# Editing a nanobody against an Altiarchaeales 4VR domain protein

The target was a 4-vinyl reductase 4VR domain-containing protein from unclassified Candidatus Altiarchaeales.

Target sequence: MESIQLEREEILEIKKLINSILGKSARGLFYSIGQIIGRNIAKKAMNKNREKYFNKAGDIILKRNIAEFISFEGDVITTKNCVEVLDEKKIASDANKCHIMRGLIVALYEVYQNKKRYCEELECQSLGAERCVFKIEKEAF

Starting nanobody, numbered sequentially along the chain: QVQLVESGGGLVQAGGSLRLSCAASGFTIKNLDVAWYRQAPGKEREWVAAIYFSGDVTKYADSVKGRFTISRDNAKNTVYLQMNSLKPEDTAVYYCYVFTRRDYWGQGTQVTVSA

This is the structural model for those sequences.
């Protein structure tokens, strides 16, 4: 199956439209969309060796230009210039966070660990941080 | 102590070649994103090339595509930038950069390309 190409600006405009229609409900939709993407990457990266799995997953993410940089350090994931980062820095708003990327990341961990997980974004470039920082959590609090 | 040390810079005539090295100590460069940046006098630091995780994925700035090659030797904990067909506009200080939760920068190595 071949990949298709979308421009980053098209993705951002689609997110803006969905946010305008669904408001707060859009967060969960973007997270679910991300999980679909992440599960597909996880299938292609699957390996019993944890290091090789995350290396391959990272290679796919970077080759597809989903992010410019990504680092997996235990349960903390850092990205720079992921596809969801807004060109303008916005006032802190949950709607401006990288919810698709959250879902993508959580799917990588859920598939590998065969356990339910949650991914939260602790710092976001769209809200003024220098990079996006995500954390995998074992369950809701 | 974590260090990145660049080497291999120098003076070369246009059309020549240089190979830059970035040796890491105090941490393992294996499985990390590594990039080269450069900064010409009076200009902002600009991205040049990157090599990712397994080394199967590399990216280059348009200005260096086809002339520069980034590579990795994990046994030596080192990343290389082979620069061919050098031009005067390639004159800059070249910096190695490793992406983690923190930014790690080398101190830079000067490359000067004479006409």

All structures and binding effects described here were computed, and none was measured.

## Round 1: D33L and F99D

Together, D33L in CDR1 and F99D in CDR3 were predicted to destabilize the complex. D33 had hydrogen-bonded to the backbone of target I70, while F99 had covered target strand residues F69, I70, S71, T78, T79 and K80. The variant could not be placed reliably. Replacing a broadly packed ring with a charge was plausibly costly, but neither edit was tested alone.

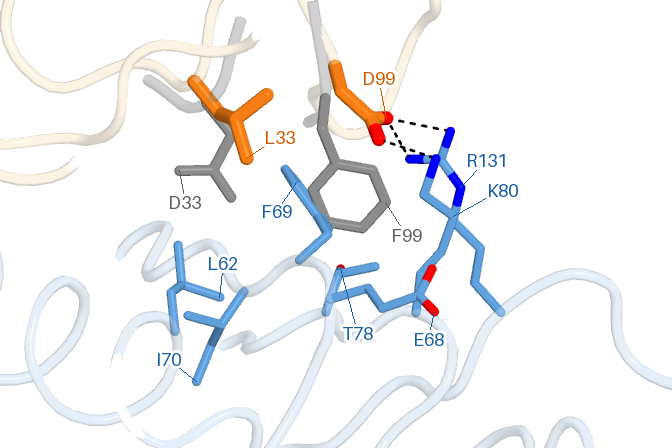
D33L and F99D near target F69, I70 and K80, with old side chains gray, new ones orange and target residues blue. Each close-up shows one of several predicted models, with close polar atoms joined by dashes; the description keeps to bonds found in a majority of the models.

## Round 2: Y52F and F53L

The CDR2 edits Y52F and F53L were predicted to stabilize the complex greatly, and both entered the parent sequence. Y52 had touched only target L62, whereas F52, lacking the hydroxyl, lay against helix residues D59, L62 and K63. L53 kept target N55 and F72, gave up packing against G58, D59, L62 and I70, and hydrogen-bonded to D59 through its backbone.

Some contacts disappeared elsewhere, including the bond from D33 to target I70. The smaller pair may have seated the loop better against the helix, though their separate contributions were unresolved.

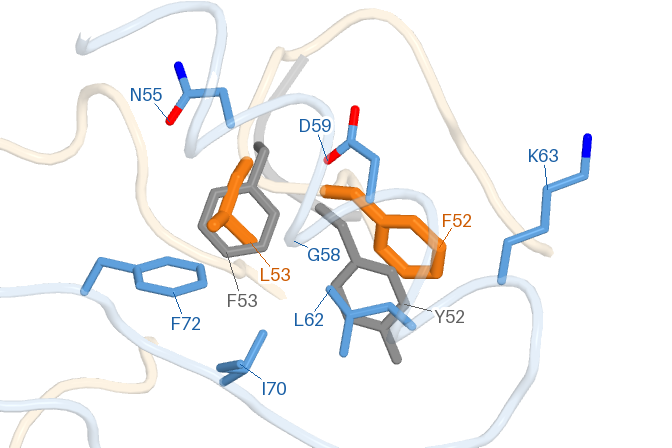
Y52F and F53L beside target N55, D59, L62, K63 and F72.

## Round 3: T100H

The predicted effect of T100H in CDR3 was negative. Histidine gained packing and a hydrogen bond with target E73 but lost threonine's backbone bond to target R131. F99 also left target I70 and S71, and R101 lost its backbone bond to E73, suggesting that the larger residue displaced its neighbors.

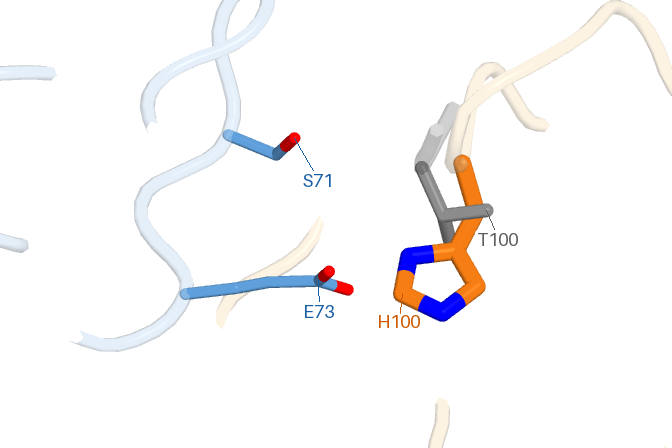
T100H with target S71 and E73.

## Round 4: L53N

L53N in CDR2 was predicted to destabilize the complex strongly. Asparagine touched target N55 and G58 but lost leucine's contact with F72 and backbone bond to D59. The neighboring binder residues F52 and S54 lost helix contacts too. A hydrophobic side chain reaching target F72 probably helped anchor this loop.

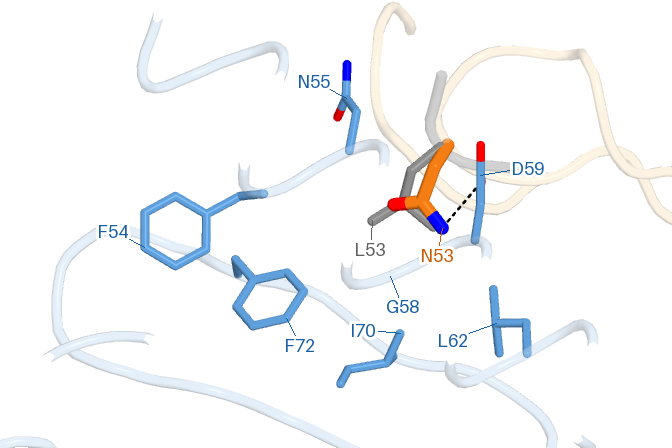
L53N among target N55, G58, D59 and F72.

## Round 5: F52H

F52H, also in CDR2, had a negative predicted effect. Where phenylalanine had spanned target D59, L62 and K63, histidine reached only L62, as the original tyrosine had. This helix face appeared to suit a wholly nonpolar ring.

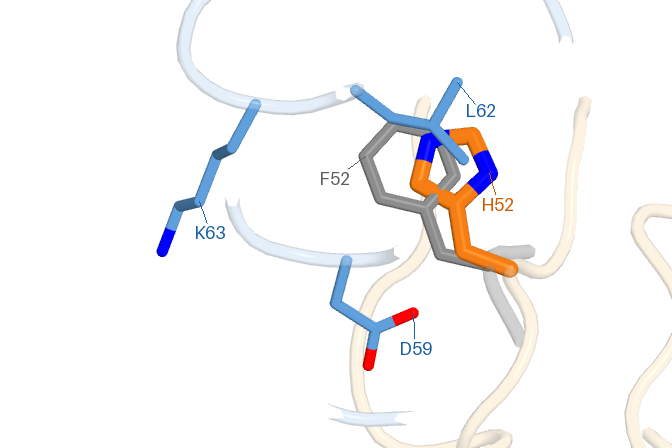
F52H facing target D59, L62 and K63.

## Round 6: T100I

For T100I in CDR3, the predicted effect was strongly negative. The residue's backbone hydrogen bond moved from target R131 to S71. F99 gained target R131 but lost I70 and S71, and R101 lost its backbone bond to target E73. These losses echoed those with histidine, again suggesting that added bulk shifted the loop.

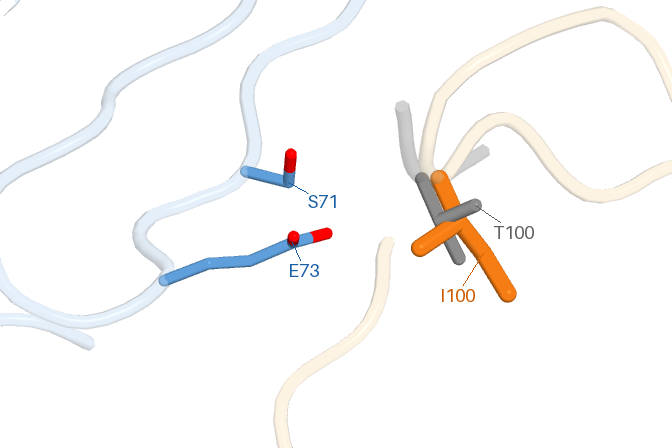
T100I next to target S71 and E73.

## Round 7: T100V and R102L

Combining T100V and R102L in CDR3 was predicted to destabilize the complex severely. T100 had bonded to target R131 through its backbone, and R102 had only grazed that residue. No dependable binding geometry emerged, so contacts could not explain the result. Valine is close to threonine in size, which could point to a role for the hydroxyl, but R102L may equally have been responsible.

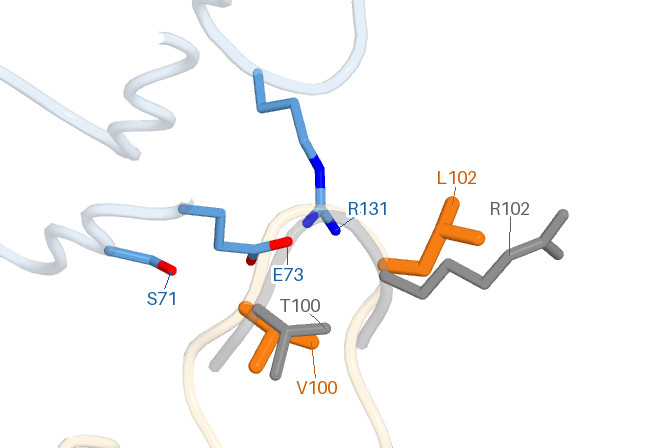
T100V and R102L, overlaid on the parent sequence's pose, near target S71, E73 and R131.

## Round 8: D33A

D33A in CDR1 was predicted to stabilize the complex and was carried forward. Aspartate, without its target hydrogen bond since round 2, had rested against target L62 and F69. Alanine kept only the F69 contact. The likely benefit was the removal of a charge from a hydrophobic surface, where shedding water is costly.

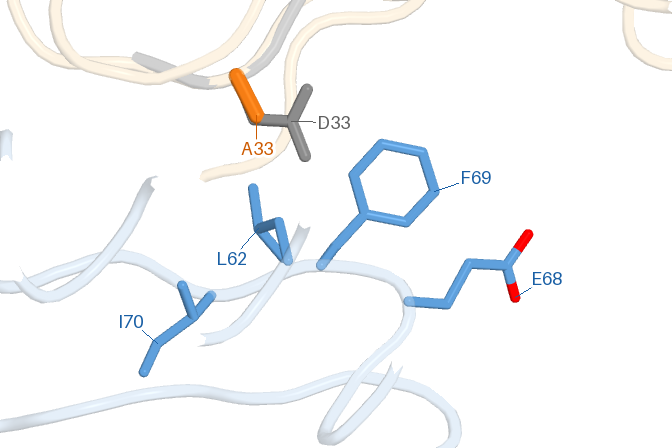
D33A beside target L62, E68, F69 and I70.

## Round 9: N31R

The CDR1 edit N31R had a strongly negative predicted effect. Asparagine had packed against and hydrogen-bonded to both target E51 and N55. Arginine formed a salt bridge with E51 but abandoned N55, while binder F52 and R101 lost some packing. The new charge pair apparently could not replace a short side chain bridging two helix residues.

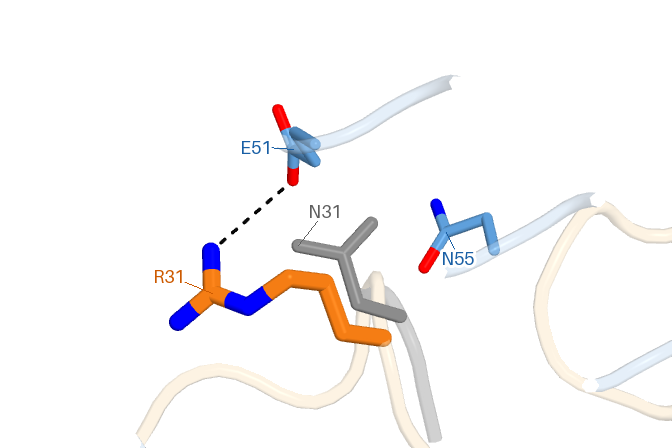
N31R with target E51 and N55.

## Round 10: K30L

K30L in CDR1 was predicted to destabilize the complex. Lysine had formed a salt bridge with target E51, which leucine scarcely reached. Losing that charge pair was the simplest explanation.

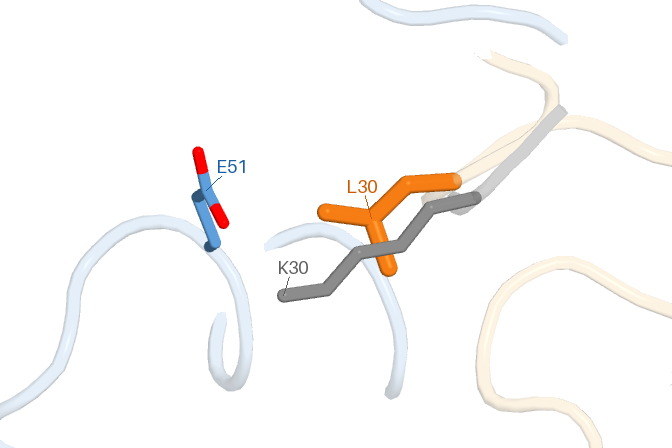
K30L opposite target E51.

## Round 11: N31T

With N31T in CDR1, the predicted effect was negative. Threonine preserved the packing against target E51 and N55 but made neither hydrogen bond. As with arginine, this suggested that the position depended on the bonding geometry of asparagine.

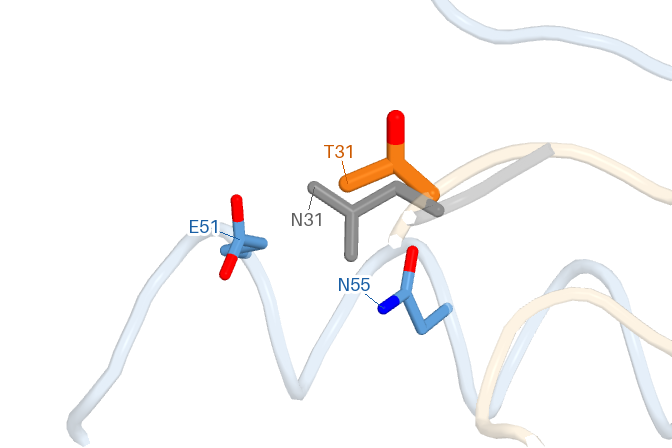
N31T alongside target E51 and N55.

## Round 12: A35L

A35L in CDR1 was predicted to destabilize the complex. Both alanine and leucine touched target F69, but with leucine present, binder A33 lost its own contact with that ring. The larger side chain probably crowded a patch that two alanines could share.

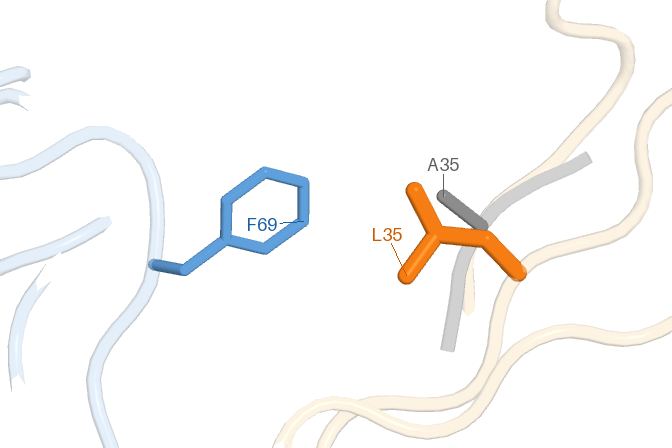
A35L against target F69.

## Round 13: N31L and R101S

Pairing N31L in CDR1 with R101S in CDR3 gave a strongly negative predicted effect. L31 added packing against target F54 and F72 and a backbone bond with F72, but lost the hydrogen bonds to E51 and N55. S101 kept the backbone bond to target R131 while trading E73 and V76 for T78 and V133.

Contacts also changed at binder A33, F52 and L53. The interface seemed to have shifted broadly, and the cost could not be assigned to one edit.

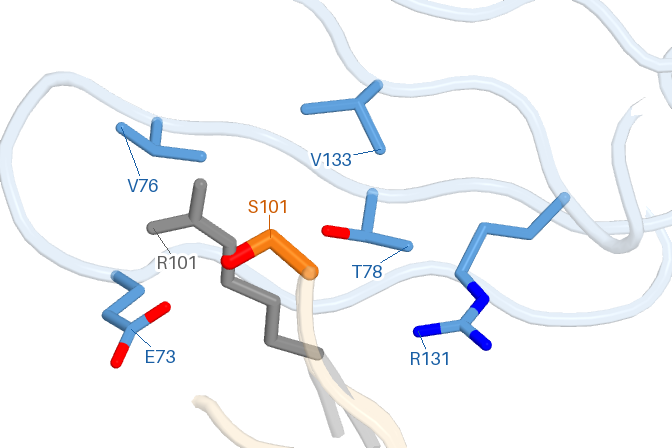
R101S among target E73, V76, T78, R131 and V133.

## Round 14: F99Y

F99Y in CDR3 was predicted to destabilize the complex strongly. Tyrosine gained hydrogen bonds to the backbone of target T79 and K80 but lost contact with I70 and S71, and T100 lost its bond to target R131. Accommodating the hydroxyl may have pulled the ring out of a better position.

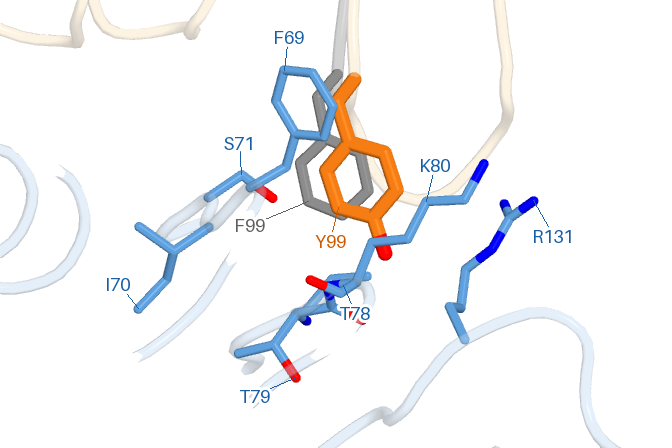
F99Y near target F69, I70, S71, T78, T79 and K80.

## Round 15: Y97V and R101Y

The joint predicted effect of Y97V and R101Y in CDR3 was strongly negative. Y97 had leaned on target F69, whereas valine made no lasting contact. Y101 retained the backbone bonds to target E73 and R131 but lost V76, and F99 separated from target I70, S71 and T78. Reduced packing across the strands was a plausible cause, with either edit potentially contributing.

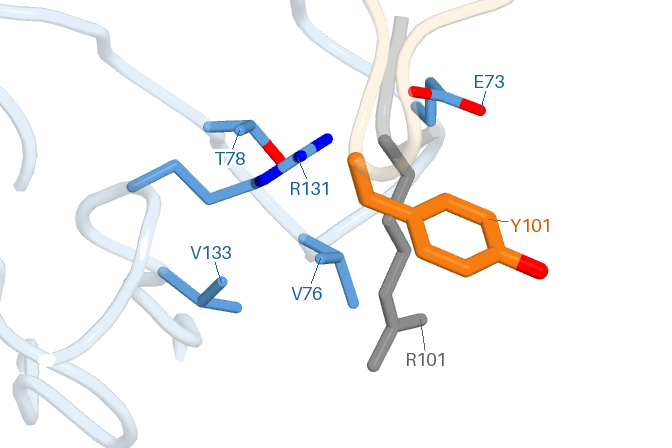
R101Y beside target E73, V76 and R131.

## Round 16: L32Y

L32Y in CDR1 had a positive predicted effect and joined the parent sequence. Leucine had only brushed target S71, while tyrosine packed against S71 and E73 and hydrogen-bonded to E73. L53 gained contact with target G58, although D103 lost a salt bridge to target K80. The longer, polar-tipped side chain seemed to reach a surface that leucine had left unused.

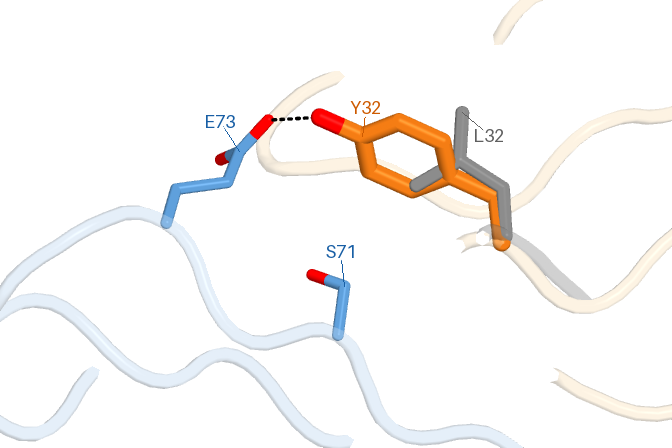
L32Y with target S71 and E73.

## Round 17: L53S and F99Y

L53S in CDR2 and F99Y in CDR3 were together predicted to destabilize the complex greatly. L53 had contacted target N55, G58, D59 and F72, and F99 had spanned the target strands. The variant's placement was too uncertain to assign new contacts. F99Y had already been unfavorable alone, and serine may have added a penalty like that of asparagine at position 53.

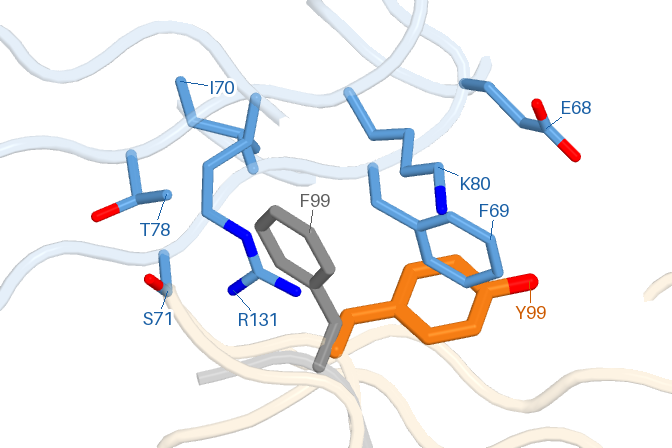
F99Y, superimposed on the parent sequence's pose, near target F69, S71, T78 and K80.

## The design with L32Y, D33A, Y52F and F53L

The best design was the parent sequence established in round 16. Its four edits were together predicted to stabilize the complex greatly relative to the start, and its interface was modelled with confidence.

Final sequence: QVQLVESGGGLVQAGGSLRLSCAASGFTIKNYAVAWYRQAPGKEREWVAAIFLSGDVTKYADSVKGRFTISRDNAKNTVYLQMNSLKPEDTAVYYCYVFTRRDYWGQGTQVTVSA

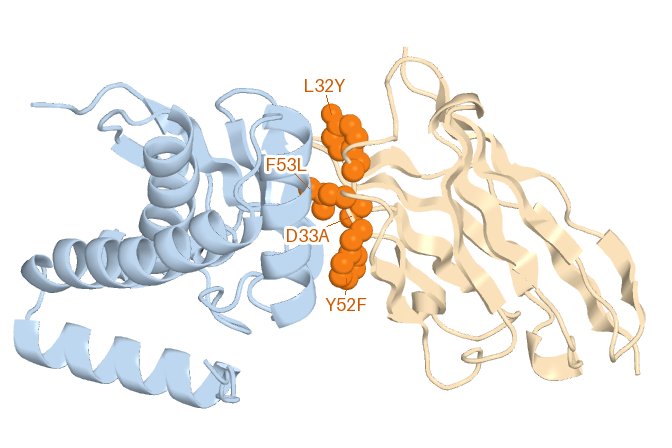
The whole final complex, with the target pale blue, the binder pale orange and the side chains changed from the start as orange spheres.

## What the target wants from a binder

Along the target's helical surface, the predictions favored a positive K30 opposite target E51 and the short amide of N31 bridging target E51 and N55. They also favored nonpolar CDR2 residues, with F52 against target D59, L62 and K63, and L53 reaching target F72.

On the strands, the preferred binder surrounded target F69 with small A33 and A35 and aromatic Y97 and F99. Y32 engaged target S71 and E73, while the backbones of T100 and R101 held target R131. Evidence for Y97 and R101 came only from contacts and paired edits.

The predictions argued against aspartate at binder position 33, added bulk at 35 or 100, polar replacements at 52 or 53, and a hydroxyl on F99. New hydrogen bonds or salt bridges tended not to help when they came at the expense of the packing made by F52 or F99.